The target is 6-carboxy-5,6,7,8-tetrahydropterin synthase. Its site is mostly beta strand, bordered by loops and a short stretch of helix.

Target sequence: MYQLAICRDFIAQHYLVGGDWGAENQRHSHHYRVEIQIEHDRLDSHGYLIDIVDLENALSAVIERFKDVTLNDLSEFDGLNPSLEHFARIIHEGLQSRLDFGEQKLIVKLWENERDWAGYRE

Starting nanobody: QVQLQESGGGLVQPGGSLRLSCAASGSSISLYSVGWYRQAPGKQREPVAISAVSGSTSYAEPVKGRFTISRDNAQNKVYLQMNSLKPEDTAVYYCWLKRPGEPESSWGQGTQVTVSS

Modelled complex:
């Protein structure tokens, strides 16, 4: 399998709903790091997986939607706690809507601090 | 490895302004993502603003439009211009930096900002 990865950092806020979570029920900021990984068993005729510039542009556009806001206010999170797991899937969906990955596997990994992450893949 | 020293904190009235400065030594800040975190009493440390090594900036929603992060690579300094300050901005503010892909961040010792009504 060939692999390619790119990363971005951004800040967003969230709060938990649907229970008594104490301080987590209050709006707070996270420094997110998102890593996008592409996997495939073949390269194109030029020896590449996907055009990395296209991938970087798509990721930047997805992040512009989510950075600097409170995630709870976005329609992608209607009826959802803005957990790291939900957010990873929502980023994955945002990338799929902007680029055709064909048969290549798209993997999203998302950190909310230096240690803790969640991922999404099909 | 990299040493960070904050300055510019203090007591200010609501609606006032402060400019925080962070002097870095031991390496050029041009190699790092840099930023500011804050910690209010009884709360966890939270990010306020980042200037990524890529050149993009990002802000926590409550400070967006009021705070501006900047860097001066020639002087090896990071700044946080804080305008329209509110009591809820009261916290210890920490300078932070990290090279992408490395496991450890560097932190300053913090500078107190107090916004009193």
């Amino acid at each position: 399998m060939y692999q390619l990865a790119i990363c971005r950092d951004f800040i967003a806020q969230h709060y938990l709903v649907g229970g008594d979570w104490g301080a987590e029920n209050q709006r707070h900021s996270h420094h997110y790091r998102v890593e996008i990984q592409i996997e495939h068993d073949r390269l194109d005729s030029h020896g590449y997986l996907i055009d990395i510039v296209d991938l970087e542009n798509a990721l930047s556009a997805v992040i512009e939607r989510f950075k600097d806001v409170t995630l709870n206010d976005l329609s992608e999170f209607d009826g959802l706690n803005p957990s790291l797991e939900h957010f990873a899937r929502i980023i994955h969906e945002g990338l799929q809507s902007r680029l055709d990955f064909g048969e290549q596997k798209l993997i999203v990994k998302l950190w909310e601090n230096e240690r803790d992450w969640a991922g999404y893949r099909e | 490895q990299v040493q960070l020293q904050e300055s510019g904190g203090g007591l200010v009235q609501p609606g006032g302004s402060l400019r925080l400065s962070c002097a870095a030594s031991g390496s050029s800040i041009s190699l790092y993502s840099v930023g500011w975190y804050r910690q209010a009493p009884g709360k966890q440390r939270e990010p306020v603003a980042i200037s990524a090594v890529s050149g993009s900036t990002s802000y926590a929603e409550p400070v967006k439009g009021r705070f501006t992060i900047s860097r001066d690579n020639a002087q090896n300094k990071v700044y946080l211009q804080m305008n329209s300050l509110k009591p809820e901005d009261t916290a210890v503010y920490y300078c932070w930096l990290k090279r992408p892909g490395e496991p450890e961040s560097s932190w300053g010792q913090g500078t107190q900002v107090t916004v009193s009504s």

Numbering runs sequentially along each chain, not by an antibody scheme. All structures and binding effects here are computed predictions, not laboratory measurements. Each candidate is made from and compared with the best design so far, the incumbent.

Q: What do p.Ile50Met and p.Ala52Asp do in CDR2?

A: They bring a large predicted gain and become the incumbent. Ala52 has no steady contact, whereas Asp52 packs against the target's Arg8 and Asp9 and forms a salt bridge with Arg8. Met50 keeps isoleucine's contacts with target Ile11 and His31 but leaves Asp9 and Phe10. The binder's Ser54 also gains a hydrogen bond to Arg8. Charge pairing plausibly drives the gain, though neither mutation is tested alone.

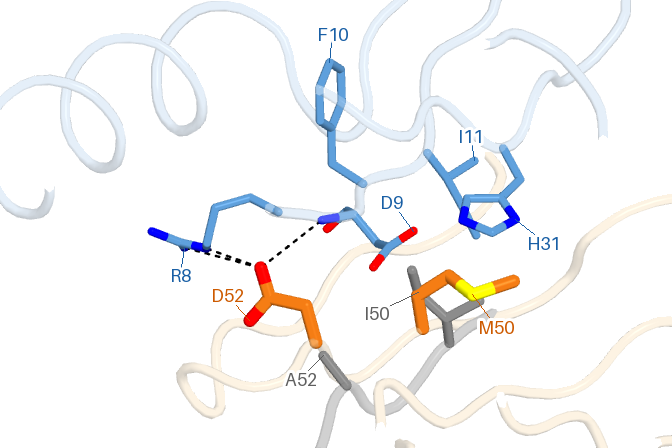
p.Ile50Met and p.Ala52Asp by target Arg8, Asp9, Ile11 and His31, with old side chains gray, new ones orange and target residues blue. Each close-up shows one of several predicted models, with close polar atoms joined by dashes; the text follows the consensus of the predictions, so the two can differ.

Q: How do p.Thr57Tyr and p.Ser58Asn, also in CDR2, fare?

A: The candidate ranks far lower, with no reliable placement. In the incumbent, Thr57's backbone hydrogen-bonds to target Lys67, while Ser58 lies against Phe10, Ile11 and Lys67 and bonds to Ile11's backbone. Larger side chains may not fit here.

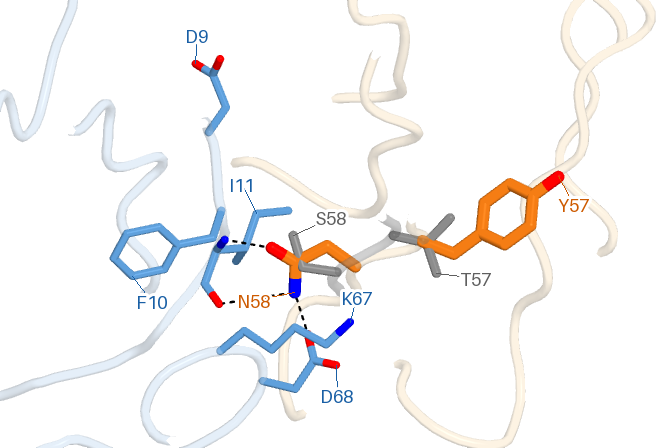
p.Thr57Tyr and p.Ser58Asn near target Phe10, Ile11 and Lys67.

Q: What about p.Asp52Gln with p.Ser56Asp in CDR2?

A: Predicted affinity falls sharply, and the pose is uncertain. Neutral glutamine cannot keep the salt bridge to target Arg8. Ser56 only grazes the target's Arg8, Glu64 and Lys67, so aspartate's effect among these mixed charges is unclear.

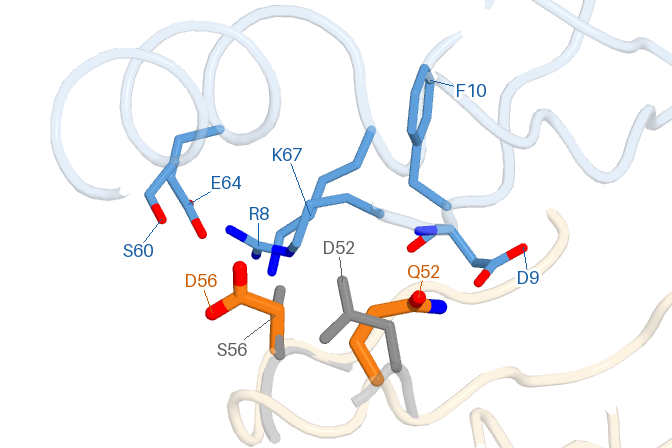
p.Asp52Gln and p.Ser56Asp, overlaid on the incumbent's pose, near target Arg8, Glu64 and Lys67.

Q: How does CDR2 respond to p.Ser58Tyr and p.Tyr59Asn?

A: The modelled interface deteriorates badly, leaving no dependable pose. Tyr59 bonds to target Asp68 through its backbone, which asparagine could also do. A ring replacing Ser58's small hydroxyl beside target Ile11 is the likelier problem.

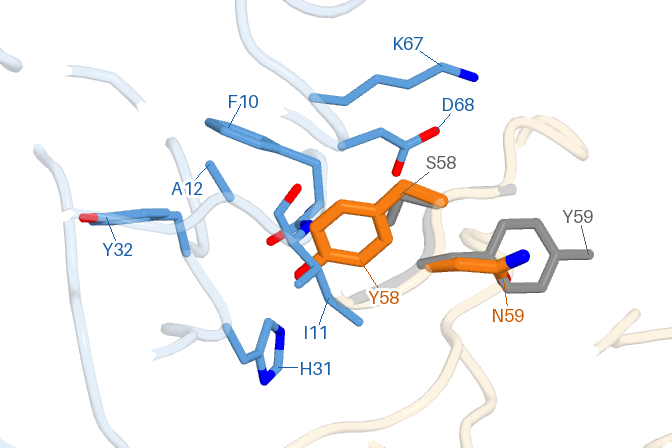
p.Ser58Tyr and p.Tyr59Asn, overlaid on the incumbent's pose, near target Phe10, Ile11 and Asp68.

Q: What follows from p.Asp52Ser in CDR2 and p.Ser105Gly in CDR3?

A: Computed binding goes down steeply. Gly105 still bonds to target Glu114, using its backbone, but Ser52 makes no lasting contact. The salt bridge vanishes, as do hydrogen bonds from binder Ser54 to target Arg8 and from binder Ser33 to target Asp9. Asp52 seems to support this whole network.

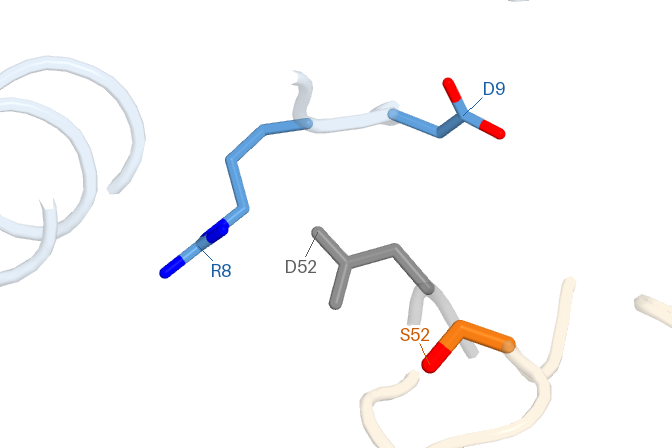
p.Asp52Ser beside target Arg8 and Asp9.

Q: And p.Ser58Gly in CDR2 with p.Ser105Arg in CDR3?

A: The predicted loss is large, and no convincing complex forms. Glycine removes the hydroxyl beside target Ile11. Arginine replaces serine's hydrogen bond to target Glu114 and could in principle pair with that acid, but nothing shows it doing so.

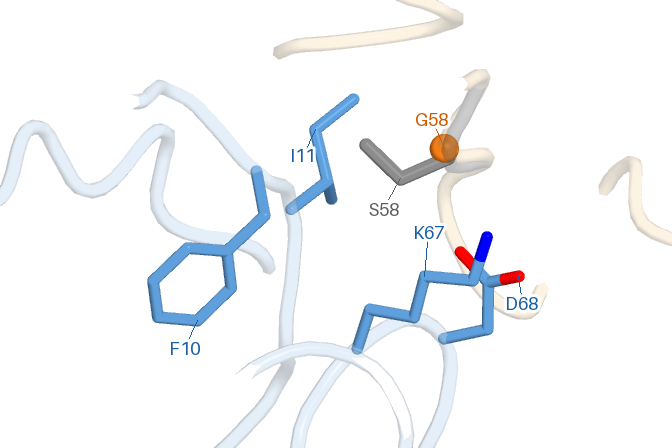
p.Ser58Gly, overlaid on the incumbent's pose, near target Phe10, Ile11 and Lys67.

Q: What comes of p.Ser54Ala in CDR2 and p.Lys98Arg in CDR3?

A: Predicted affinity rises, making this the incumbent. Ala54 gives up the hydrogen bond to target Arg8 but still packs there. Like lysine, Arg98 rests against the like-charged target Arg33, yet it adds a salt bridge to Asp9. Its longer reach probably explains the gain.

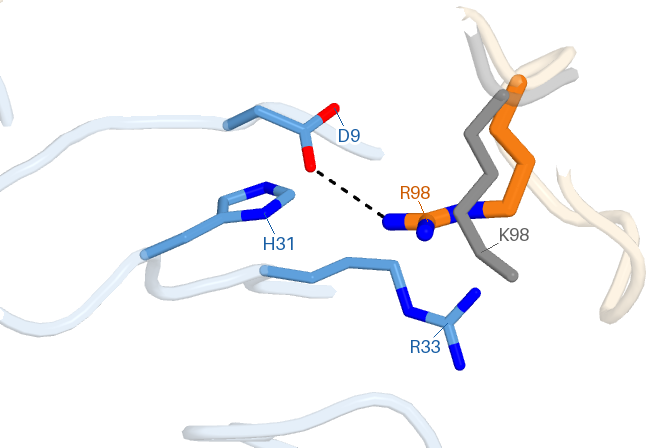
p.Lys98Arg among target Asp9, His31 and Arg33.

Q: How do p.Arg98Ile and p.Ser105Arg perform in CDR3?

A: They rank much lower, without a trustworthy pose. Isoleucine removes the like-charge clash with target Arg33 but also the salt bridge to Asp9. Arg105, near target Glu114, may share the blame.

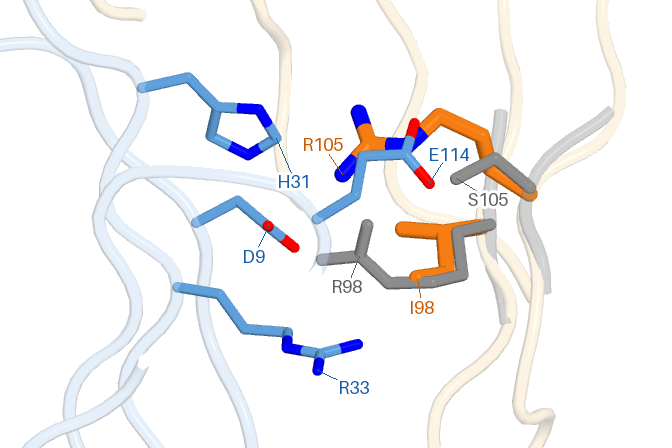
p.Arg98Ile and p.Ser105Arg, overlaid on the incumbent's pose, near target Asp9, Arg33 and Glu114.

Q: What happens with p.Val53Pro in CDR2 and p.Gly101Val in CDR3?

A: Computed binding goes down. Val101 packs against target Cys7, which glycine only brushes. However, Pro53 loses valine's faint contact with target Cys7 and Arg8, and neighbouring Asp52 loses its packing and backbone hydrogen bond with target Asp9. Proline's rigidity may distort CDR2.

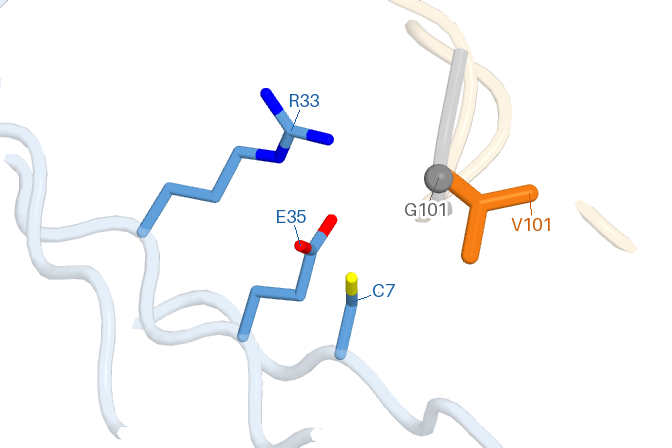
p.Gly101Val near target Cys7, Arg33 and Glu35.

Q: What is the effect of p.Ser56Tyr in CDR2 with p.Ser105Ile in CDR3?

A: The modelled interface deteriorates greatly. Ser56, which in this incumbent hydrogen-bonds to target Lys67, becomes a ring against Arg8. Ile105 touches target Glu114 but cannot replace serine's side-chain bond. The pose shifts, and binder Ser33 and Asp52 lose contacts with target Asp9, suggesting that the added bulk displaces the nanobody.

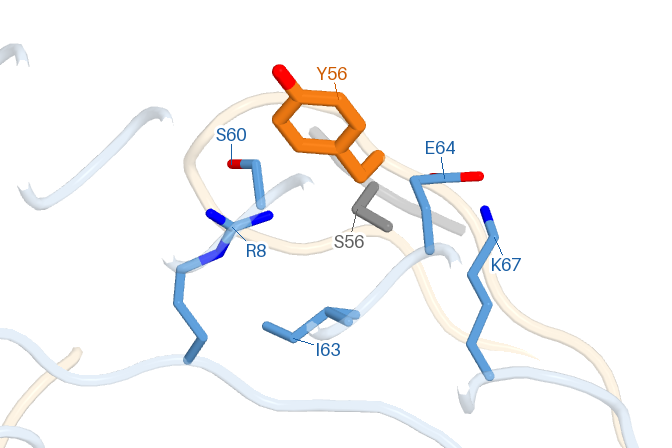
p.Ser56Tyr near target Arg8, Glu64 and Lys67.

Q: Where do p.Ser58Ala in CDR2 and p.Glu102Tyr in CDR3 rank?

A: Far below the incumbent. Ala58 keeps the packing against target Phe10, Ile11 and Lys67 but loses the bond to Ile11's backbone, which suggests that the hydroxyl matters. Position 102 hardly reaches target Arg33 either way. Binder Asp52 also loses its hold on target Asp9, and binder Lys64 trades its salt bridge with target Asp68 for a backbone hydrogen bond.

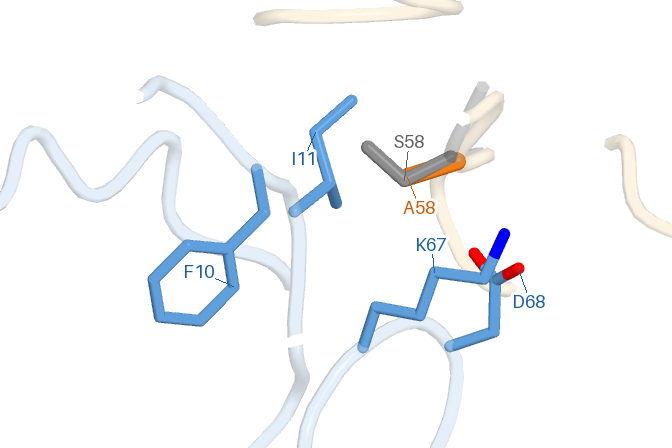
p.Ser58Ala beside target Phe10, Ile11 and Lys67.

Q: How about p.Ser58Lys in CDR2 and p.Arg98Thr in CDR3?

A: Predicted affinity falls heavily, and the binder cannot be placed with confidence. Lysine puts a long, positive side chain where serine nestles against target Ile11 and Lys67, while threonine forfeits the salt bridge to Asp9. Either could be responsible.

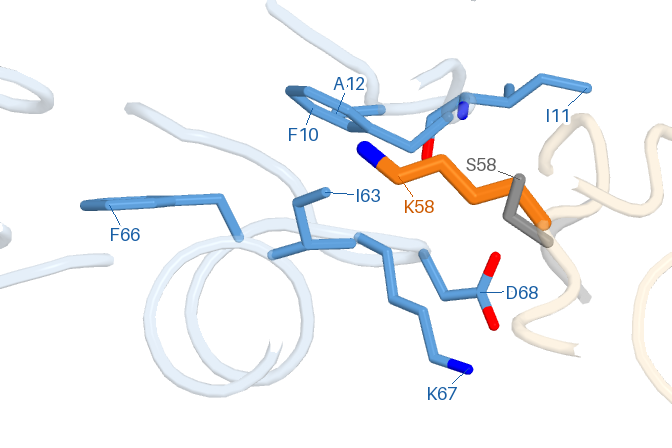
p.Ser58Lys, overlaid on the incumbent's pose, near target Phe10, Ile11 and Lys67.

Q: What do p.Thr57Ile in CDR2 and p.Gly101Leu in CDR3 produce?

A: The modelled interface improves, and this candidate becomes the incumbent. Ile57 retains the backbone bond to target Lys67. Where glycine scarcely meets target Cys7, Leu101 spreads across Ala5, Ile6, Cys7 and Glu35. Covering this largely nonpolar patch is the likely benefit, although binder Ser58 slips off target Phe10.

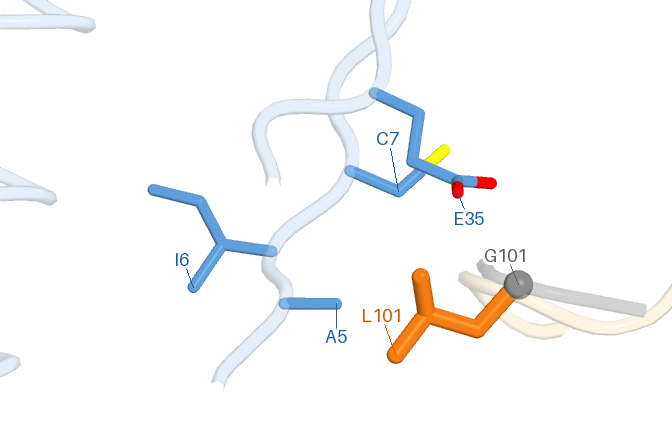
p.Gly101Leu by target Ala5, Ile6, Cys7 and Glu35.

Q: How does CDR3 take p.Pro100Leu and p.Glu102Phe?

A: The result is a large predicted loss. Leu100 packs against target Cys7 more than proline does, and Phe102 stays as marginal to Arg33 as glutamate. Binder Glu61 loses a backbone bond to target Ser29, but the contacts do not explain so large a drop.

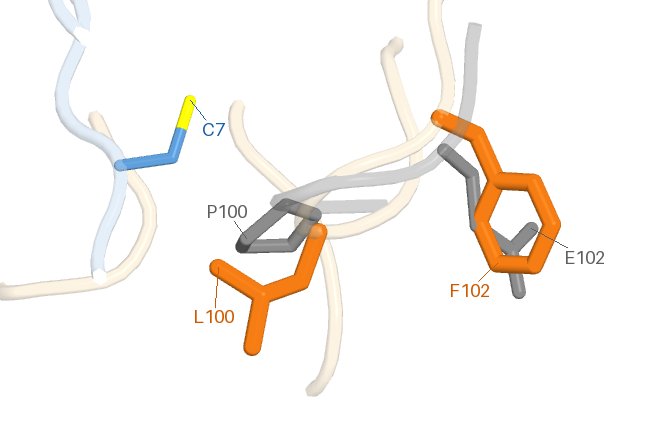
p.Pro100Leu and p.Glu102Phe with target Cys7.

Q: What do p.Ala54Trp and p.Ser58Gly do in CDR2?

A: Computed binding goes down a long way. Trp54 keeps alanine's contact with target Arg8 and adds Glu56. Gly58, however, loses serine's packing and its hydrogen bond to target Ile11, and binder Leu101 leaves target Ile6. The missing hydroxyl is again a reasonable suspect.

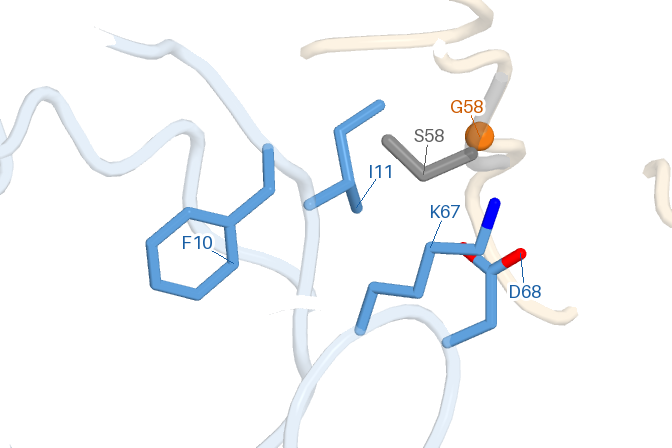
p.Ser58Gly near target Ile11, Lys67 and Asp68.

Q: What results from p.Leu101Val and p.Ser105Asn in CDR3?

A: The candidate ranks lower. Shorter Val101 only skims the target's Ala5, Ile6, Cys7 and Glu35, where leucine packs. Position 105 now has little contact with target Glu114 as either serine or asparagine, so leucine's lost reach probably accounts for the decline.

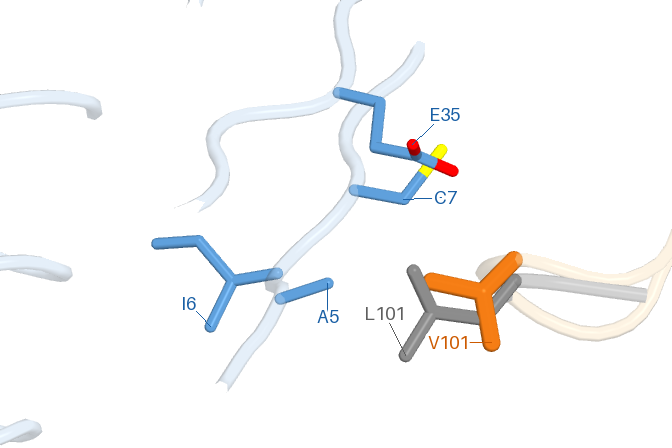
p.Leu101Val by target Ala5, Ile6, Cys7 and Glu35.

The best design overall carries p.Ile50Met, p.Ala52Asp, p.Ser54Ala, p.Thr57Ile, p.Lys98Arg and p.Gly101Leu. It ranks far higher than the start and has a confidently predicted interface.

Final sequence: QVQLQESGGGLVQPGGSLRLSCAASGSSISLYSVGWYRQAPGKQREPVAMSDVAGSISYAEPVKGRFTISRDNAQNKVYLQMNSLKPEDTAVYYCWLRRPLEPESSWGQGTQVTVSS

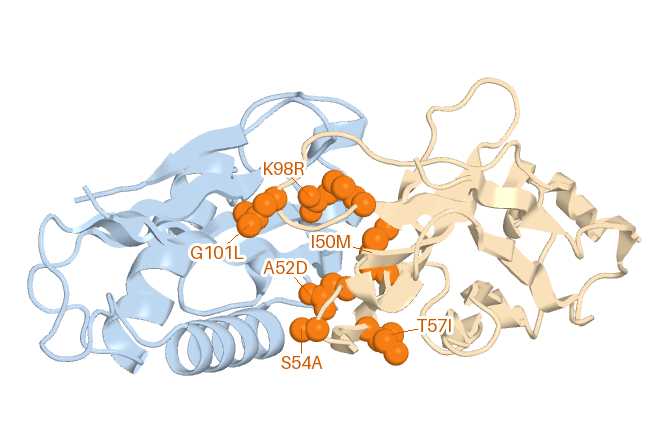
The whole final complex, with the target pale blue, the binder pale orange and side chains that differ from the start as orange spheres.

The predictions favor a binder that answers both adjacent charges on the target's strand, with aspartate at binder position 52 for Arg8 and arginine at 98 for Asp9. They favor a small hydroxyl at 58, bonded to target Ile11's backbone, and leucine's reach at 101 over target Ala5 to Cys7. Around these, binder Tyr37, Pro47, Met50 and Trp96 meet target His31, binder Glu61 pairs with target Arg27, and the backbone at 57 and 59 holds target Lys67 and Asp68.

The predictions argue against removing either charge at 52 or 98, replacing Ser58, shortening Leu101, or introducing proline at 53 or aromatic rings at 54, 56, 57 or 102. Changes at 105 also appear only in lower-ranked candidates. Because mutations always come in pairs, each preference is an inference, strongest where several candidates agree.